# Substitutions in a minibinder against a HicB-like antitoxin

A tyrosine projects from one of the target's strands, and several binder side chains gather around it. Nearby lie a helix with acidic and small hydrophobic residues, and loops that add more negative charge. The target is a HicB-like antitoxin domain-containing protein from Pseudomonadota, and the binder is a 63-residue minibinder.

Target sequence: MYDYAIRFEQDSAPGVAVFCRDLPELNSYGDDRDHAVSEALDAIETALSVYVDQRRAIPPATAPQDGEHVVHLPVVIVAKIALWNSMIERGMKKADLCRLLGVHQAQGDRLVDFLHTSKIEQLEAALAALGKRLYVLVEVA

Starting design: RPRYRHRPVLARDGRLAIVRIRSDDDEVELFQDASGRWRARIRSPDEEREVPVQAKPYYERVR

The predicted pose of the binder on its target:
Amino acid sequence: MYDYAIRFEQDSAPGVAVFCRDLPELNSYGDDRDHAVSEALDAIETALSVYVDQRRAIPPATAPQDGEHVVHLPVVIVAKIALWNSMIERGMKKADLCRLLGVHQAQGDRLVDFLHTSKIEQLEAALAALGKRLYVLVEVA
Amino acid sequence: RPRYRHRPVLARDGRLAIVRIRSDDDEVELFQDASGRWRARIRSPDEEREVPVQAKPYYERVR
């Protein structure tokens, strides 16, 4: 659902450009493919933060196409996406979330801030308050 | 983890691109090349780099 695929493009200069079909705002690059992949998570997190600033729902990842690389997001990031999209579905603003959880504004803001860390249990509690259950699968890579 | 590795950049016409930078002090310019494709020029003290970009319309934050 939120394992976004990136695609690579050889630029005229040395290196590799990176784009994401599902997050059109994303532009990154690396000196080679491995370097570009190592920077992709930060690029995705930055792109997601723009959706929050614009009060937009975060789009789901579509199935990867030939030549694309799937970026597996940390569970905490997936939980923040789910929380934000649940808020958007309900017309809930950050202040509404803070009131629901009984937390200060800064504490609630961090739960949907893709550029700051959060504890998974806080995200589980926030999702539970919105009637959502976080489910985690562990598979052989 | 450094949260400044990528930066949202707004062009004059409201077009948005997220681009990779090496430090907060890097300068980023969005421009169109001769073929009309958008590019980002990223300038740091030790390096200047141009990369292609897919700029998108930017919506202002609503409070």

The tyrosine is target Y29. The binder's second strand pairs with the backbone of target E25 and N27, its first strand meets the helix around target D42, and its fifth crosses Y29.

Each step makes one substitution in the binder and compares the variant with the running best, initially the starting design. All structures and binding effects here come from computation, not from experiment.

## Step 1: I18M

If the running best acquires I18M, which direction would binding move?

Prediction: Downward, most likely. On the second strand, binder I18 forms backbone hydrogen bonds with target E25 and N27 and packs against E25, T46 and A47. The methionine variant has no reliable modelled pose, so its contacts are unknown. A flexible, unbranched chain may support the strand less well than isoleucine, which stays.

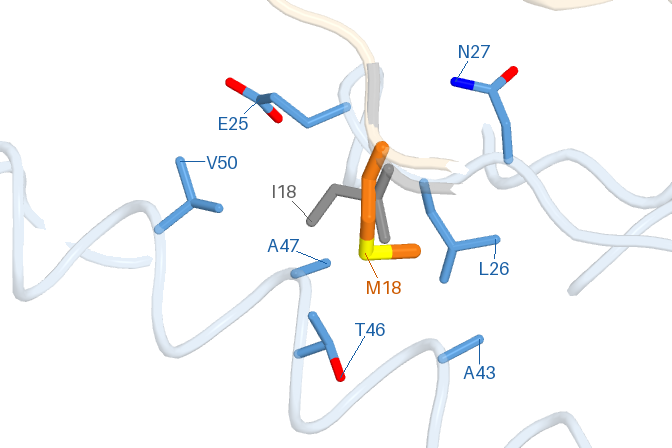
I18M near target E25, N27, T46 and A47, with the old side chain gray, the new one orange and target residues blue. Each close-up shows one of several predicted models, with close polar atoms joined by dashes; a bond that most other predictions lack is treated as absent in the text.

## Step 2: V51M

Is V51M expected to increase the binder's affinity for the target?

Prediction: No; essentially no change is expected. Binder V51, on the fifth strand, rests on target Y29, and methionine also reaches N27 and S28. However, binder I42 leaves Y29 and binder R49 loses its salt bridge to target D31. The gains and losses may cancel, and valine stays.

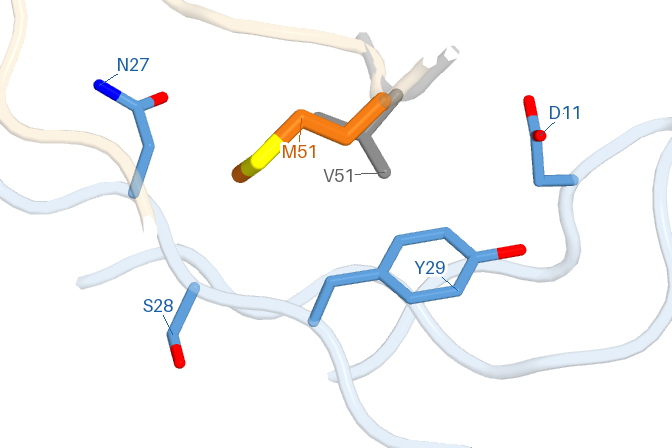
V51M with target D11, N27, S28 and Y29.

## Step 3: R61P

Can the R61P variant out-bind the running best?

Prediction: Yes, it is expected to. Binder R61, in the C-terminal loop, packs against target D53, whereas proline only grazes target D53 and Q54. Elsewhere, binder K56 gains packing against target E25. Since direct contact shrinks, the benefit may come from proline restricting the loop's motion. R61P is carried forward.

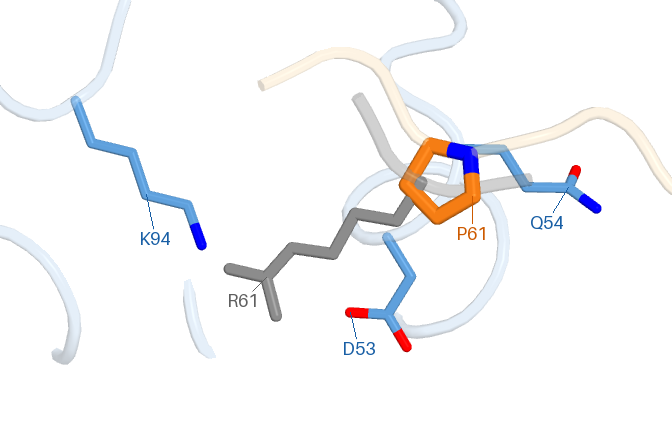
R61P with target D53, Q54 and K94.

## Step 4: K56A

Does K56A weaken binding?

Prediction: No, it strengthens modelled binding. At this loop position, alanine packs against target P24 and E25 as lysine does, although binder Y58 loses its contact with target Q54. A methyl group apparently suffices here, perhaps sparing the cost of ordering a long side chain. K56A joins R61P in the running best.

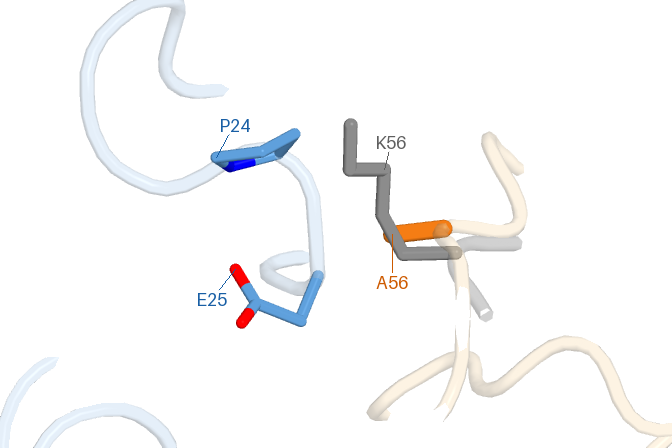
K56A beside target P24 and E25.

## Step 5: R5Y

Compare the R5Y variant with the running best: which binds the target more tightly?

Prediction: Neither; they are computed to be about equivalent. Binder R5, in the N-terminal loop, makes a salt bridge to target E39 and a backbone hydrogen bond to target D42. Tyrosine merely brushes D42. The tie suggests that these interactions contribute little overall, possibly because water competes for them. R5 stays.

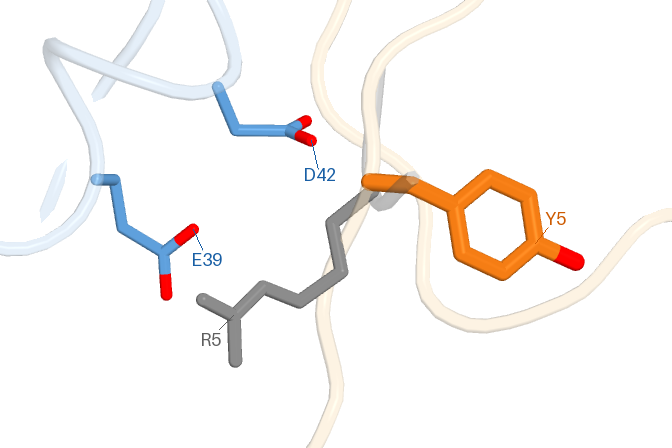
R5Y beside target E39 and D42.

## Step 6: H6P

Suppose the running best acquires H6P: which way would binding move?

Prediction: Sharply downward, most likely. Binder H6, on the first strand, packs among target S28, E39, D42, A43 and T46. It hydrogen-bonds to S28, D42 and the backbone of A43, and its own backbone also bonds to D42.

The proline variant cannot be placed on the target with confidence. Proline has neither histidine's polar ring nor a backbone NH, and it disrupts strands, so it probably dismantles this network. H6 stays.

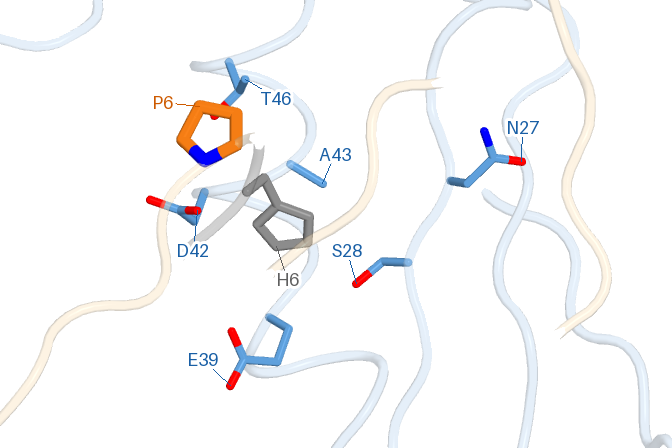
H6P laid onto the earlier design's pose, with target S28, E39, D42, A43 and T46.

## Step 7: V53L

Is V53L expected to raise affinity?

Prediction: No; a decrease is expected. Valine and leucine both pack against target N27 from the loop after the fifth strand. With leucine, binder Q54 gains hydrogen bonds to the backbone of target C20 and P24, but binder A56 leaves target P24 and E25, and binder R49 loses its bond to the backbone of target P14. The longer side chain may displace the loop. V53 stays.

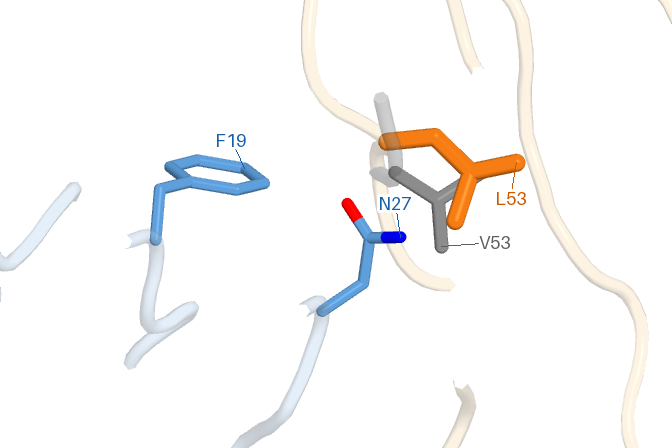
V53L with target F19 and N27.

## Step 8: I18F

Can the I18F variant bind more tightly than the running best?

Prediction: No, it is expected to fall far short. Phenylalanine preserves the backbone pairing with target E25 and N27 but trades contact with A47 for V50. Binder H6 loses its backbone bond to target D42 and its bond to the backbone of A43, while binder P8 leaves target V50.

The ring seems too bulky to fit without disturbing the first strand. Together with I18M, this suggests that shape matters here beyond hydrophobicity. I18 stays.

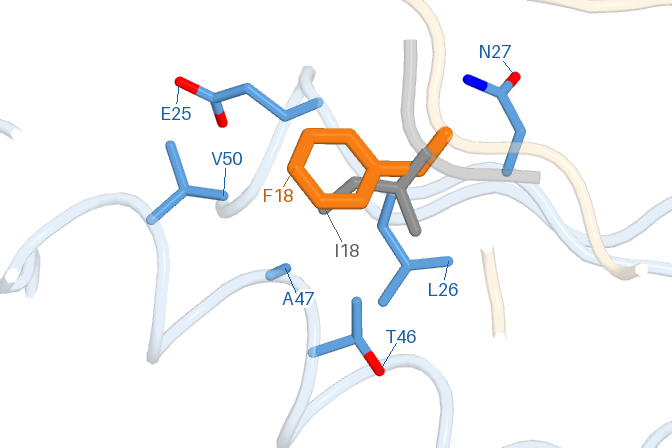
I18F among target E25, N27, T46, A47 and V50.

## Step 9: A56Y

Does A56Y weaken binding?

Prediction: Yes, modelled binding weakens. Alanine contacts target P24 and E25, while tyrosine keeps only P24. Binder Y58 and P61 gain some packing, but binder I18 loses its backbone pairing with target N27, and binder Y59 no longer packs against target Q54 and R56. As with lysine, a large side chain appears to suit this spot less well. A56 stays.

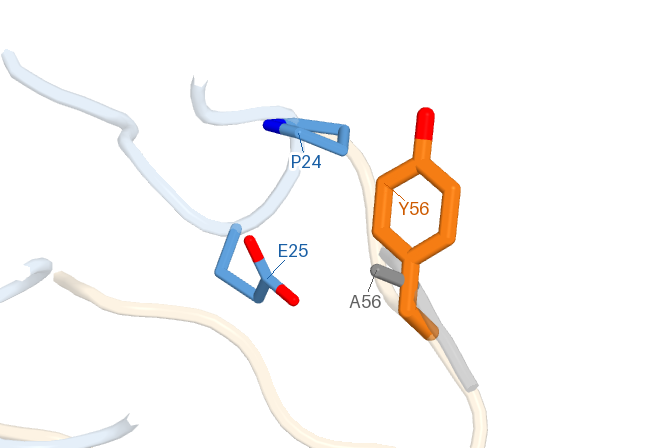
A56Y beside target P24 and E25.

## Step 10: H6R

Of the H6R variant and the running best, which binds more tightly?

Prediction: The running best, by a wide computed margin. No dependable pose emerges with arginine. Although it can donate hydrogen bonds and its charge complements target E39 and D42, it is probably too long for the niche that histidine fills between S28 and the helix. H6 stays.

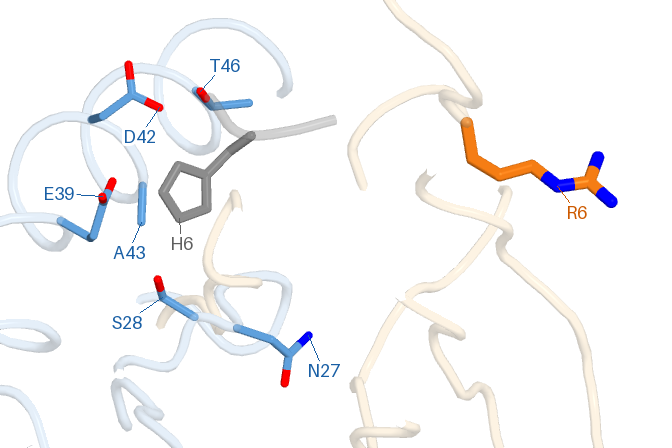
H6R laid onto the earlier design's pose, with target S28, E39, D42, A43 and T46.

## Step 11: E50D

If the running best takes on E50D, where would binding go?

Prediction: Probably nowhere; it stays flat. Binder E50, on the fifth strand, only skims target A13, and aspartate skims D11 and A13. Shortening a side chain that is hardly engaged, while keeping its charge, plausibly changes little. E50 stays.

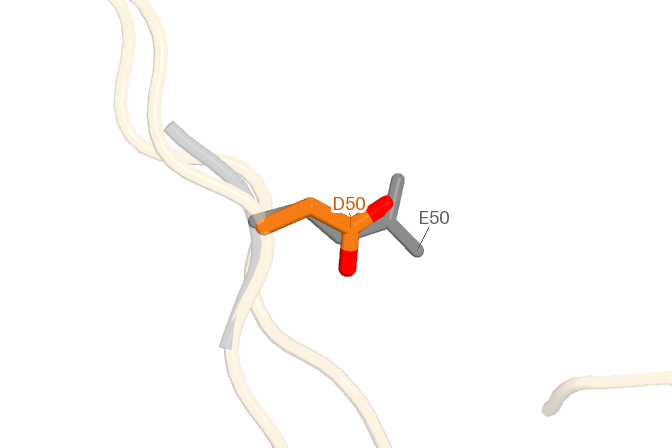
E50D, with no target residue close enough to be drawn.

## Step 12: R1L

Is R1L expected to increase affinity?

Prediction: No; it is expected to remain about the same. In the running best, the terminal R1 has only a glancing contact with target H116, and leucine finds no lasting partner. Binder R20 also loses its salt bridge to target E39, at no evident cost. The terminus appears peripheral, and R1 stays.

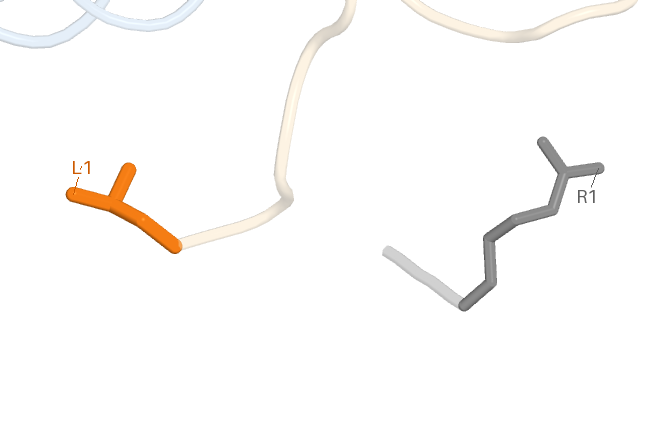
R1L with the old binder laid onto the new pose and no target residue near enough to draw.

## Step 13: V53Y

Can the V53Y variant out-bind the running best?

Prediction: No, it is predicted to fall short. Tyrosine keeps valine's packing against target N27 and adds nothing, while binder R49 again loses its bond to the backbone of target P14. That bond need not be the cause, but the leucine and tyrosine results both suggest a space suited to a compact residue. V53 stays.

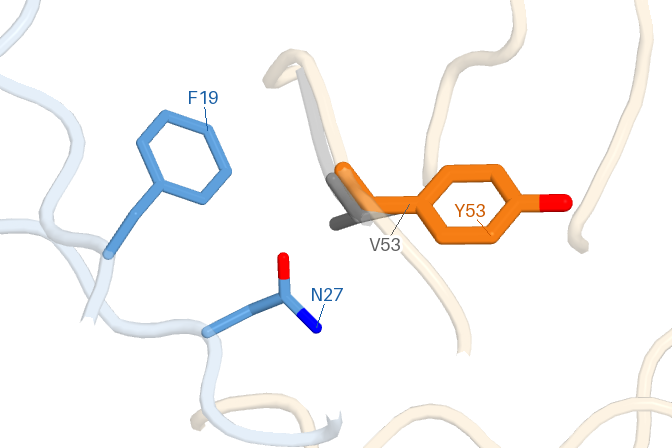
V53Y with target F19 and N27.

## Step 14: E60D

Does E60D loosen binding?

Prediction: No, computed binding looks unaffected. Binder E60, in the C-terminal loop, grazes target Q54, and aspartate has no consistent contact. Binder P61 gains packing against that glutamine, while binder H6 loses its bond to the backbone of target A43 and binder R39 its salt bridge to target D11. These shifts seem tolerable, and E60 stays.

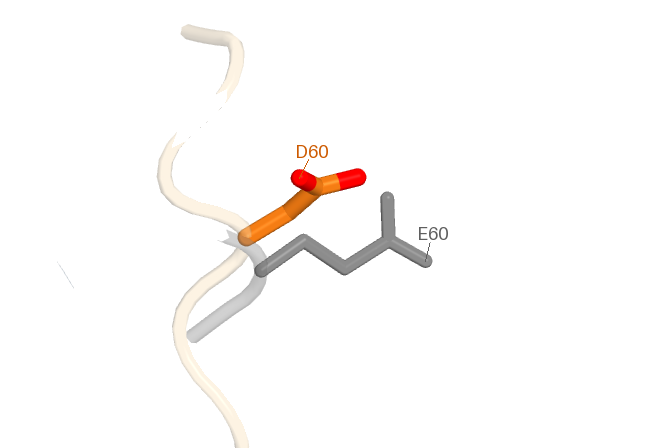
E60D, with no target residue within drawing range.

## Step 15: A17H

Compare the A17H variant with the running best: which holds the target more tightly?

Prediction: The running best is expected to, by far. Both side chains make only marginal contact with target E25 and N27. Binder I18 even gains contact with target L26, and binder Q54 with target P24, so the contacts do not explain the drop. Histidine may crowd the binder's own fold around the second strand. A17 stays.

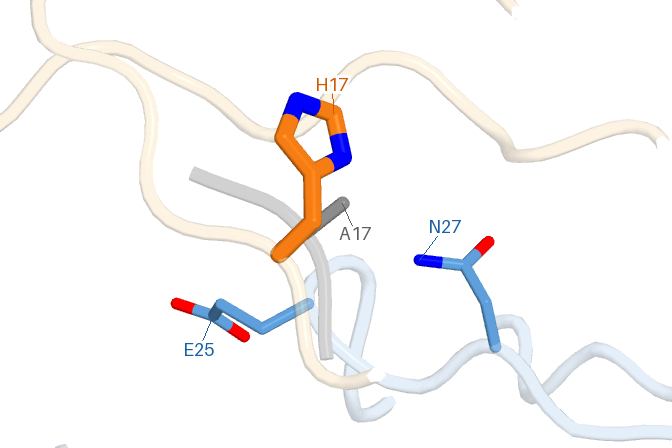
A17H near target E25 and N27.

## Step 16: A55V

Were the running best to acquire A55V, which direction would binding move?

Prediction: Upward, most likely. Neither residue at this loop position keeps in contact with the target. Neighbouring binder Q54 gains packing and a hydrogen bond to the backbone at target P24, while binder L16 leaves target V50.

Those P24 contacts also appear with V53L and A17H, so they cannot be the whole explanation. Valine's branched side chain may steady the loop. A55V is carried forward.

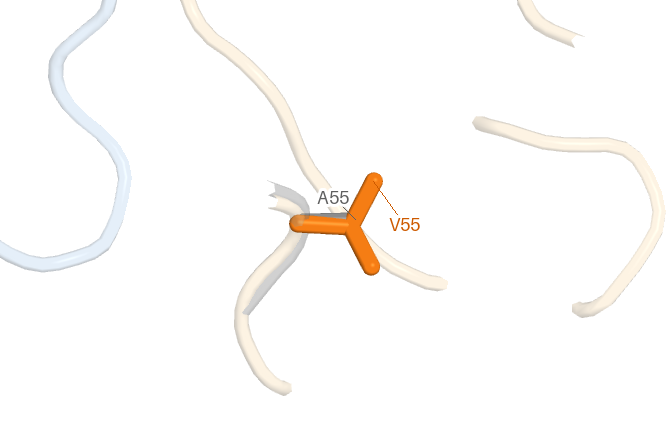
A55V, with no target residue near enough to be shown.

## Step 17: R20Y

Is R20Y expected to improve affinity for the target?

Prediction: No; a decrease is expected. From the second strand, binder R20 packs against target Y29 and E39, bonds to the Y29 backbone and forms a salt bridge with E39. Tyrosine keeps the packing, extends it to target S28 and bonds to H35, but gives up both original polar links.

Binder I42 and R49 also leave Y29, and R49 loses its salt bridge to target D31, though binder R3 gains one to target D42. Since the E39 bridge seems dispensable in R1L, the wider disruption around Y29 is the likelier cause. R20 stays.

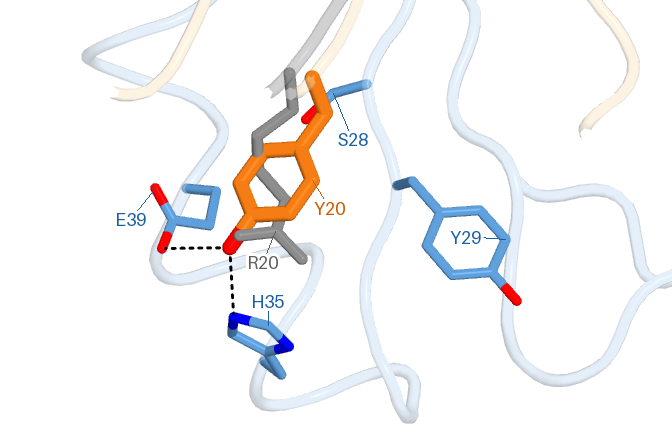
R20Y with target S28, Y29, H35 and E39.

## Step 18: A56Y

With V55 now beside it, can A56Y out-bind the running best?

Prediction: No, its modelled binding falls short. This time tyrosine keeps target E25 and reaches V50 but gives up alanine's contact with P24. Binder Q54 also stops packing against P24, and binder L16 against E25. In both backgrounds, the ring seems to fit only at the expense of other contacts. A56 stays.

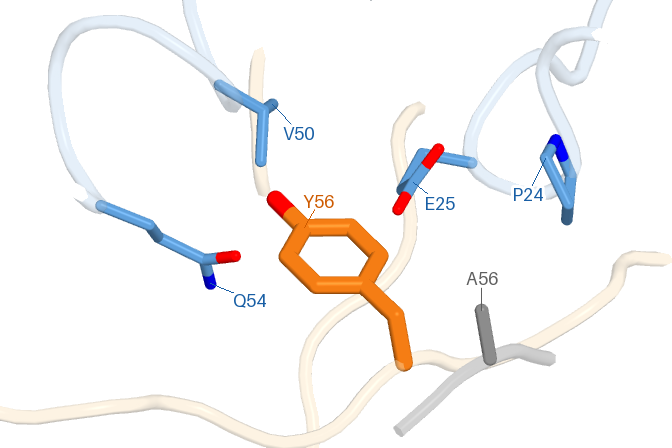
A56Y with target P24, E25, V50 and Q54.

## Step 19: Q32R

Does Q32R weaken binding?

Prediction: No, predicted binding is about the same. Binder position 32 lies on the third strand, where neither residue engages the target. An extra positive charge apparently offers little without an acidic partner in reach. Q32 stays.

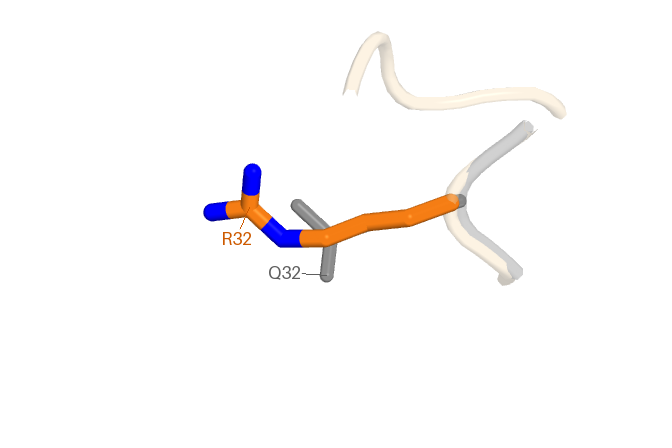
Q32R, with no target residue close enough to appear.

## The resulting design

The best design overall is R61P+K56A+A55V, which is predicted to bind far better than the starting design and has a confidently modelled interface.

Final sequence: RPRYRHRPVLARDGRLAIVRIRSDDDEVELFQDASGRWRARIRSPDEEREVPVQVAPYYEPVR

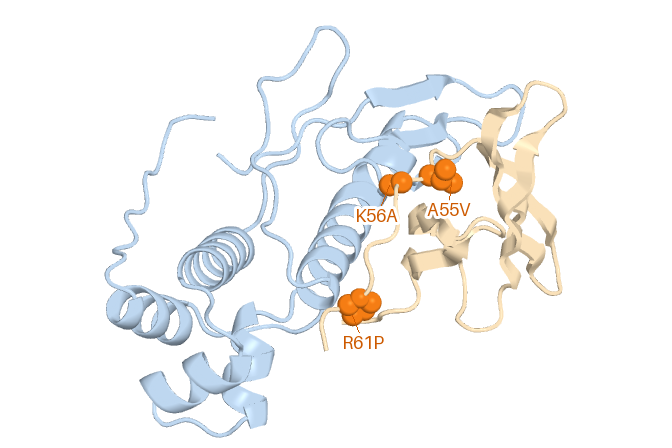
The whole final complex, with the target pale blue, the binder pale orange and the side chains changed by R61P+K56A+A55V as orange spheres.

## What this target wants from a binder

The predictions favor an interface built on two closely fitted binder residues: histidine at 6, hydrogen-bonding to target S28 and D42, and isoleucine at 18, pairing with target E25 and N27 while packing against T46 and A47. They also prefer arginine to tyrosine at binder position 20, where it joins I42, R49 and V51 around target Y29.

In the binder's C-terminal loop, they favor compact or conformationally restricted residues: valine at 53 and 55, alanine at 56 and proline at 61. The substitutions tried at binder positions 1, 5, 32, 50, 51 and 60 make little predicted difference.

The changes to avoid are proline or arginine at 6, methionine or phenylalanine at 18, and added bulk at 17, 53 or 56. In these models, neither new contacts nor complementary charge appears to make up for a side chain that fits poorly.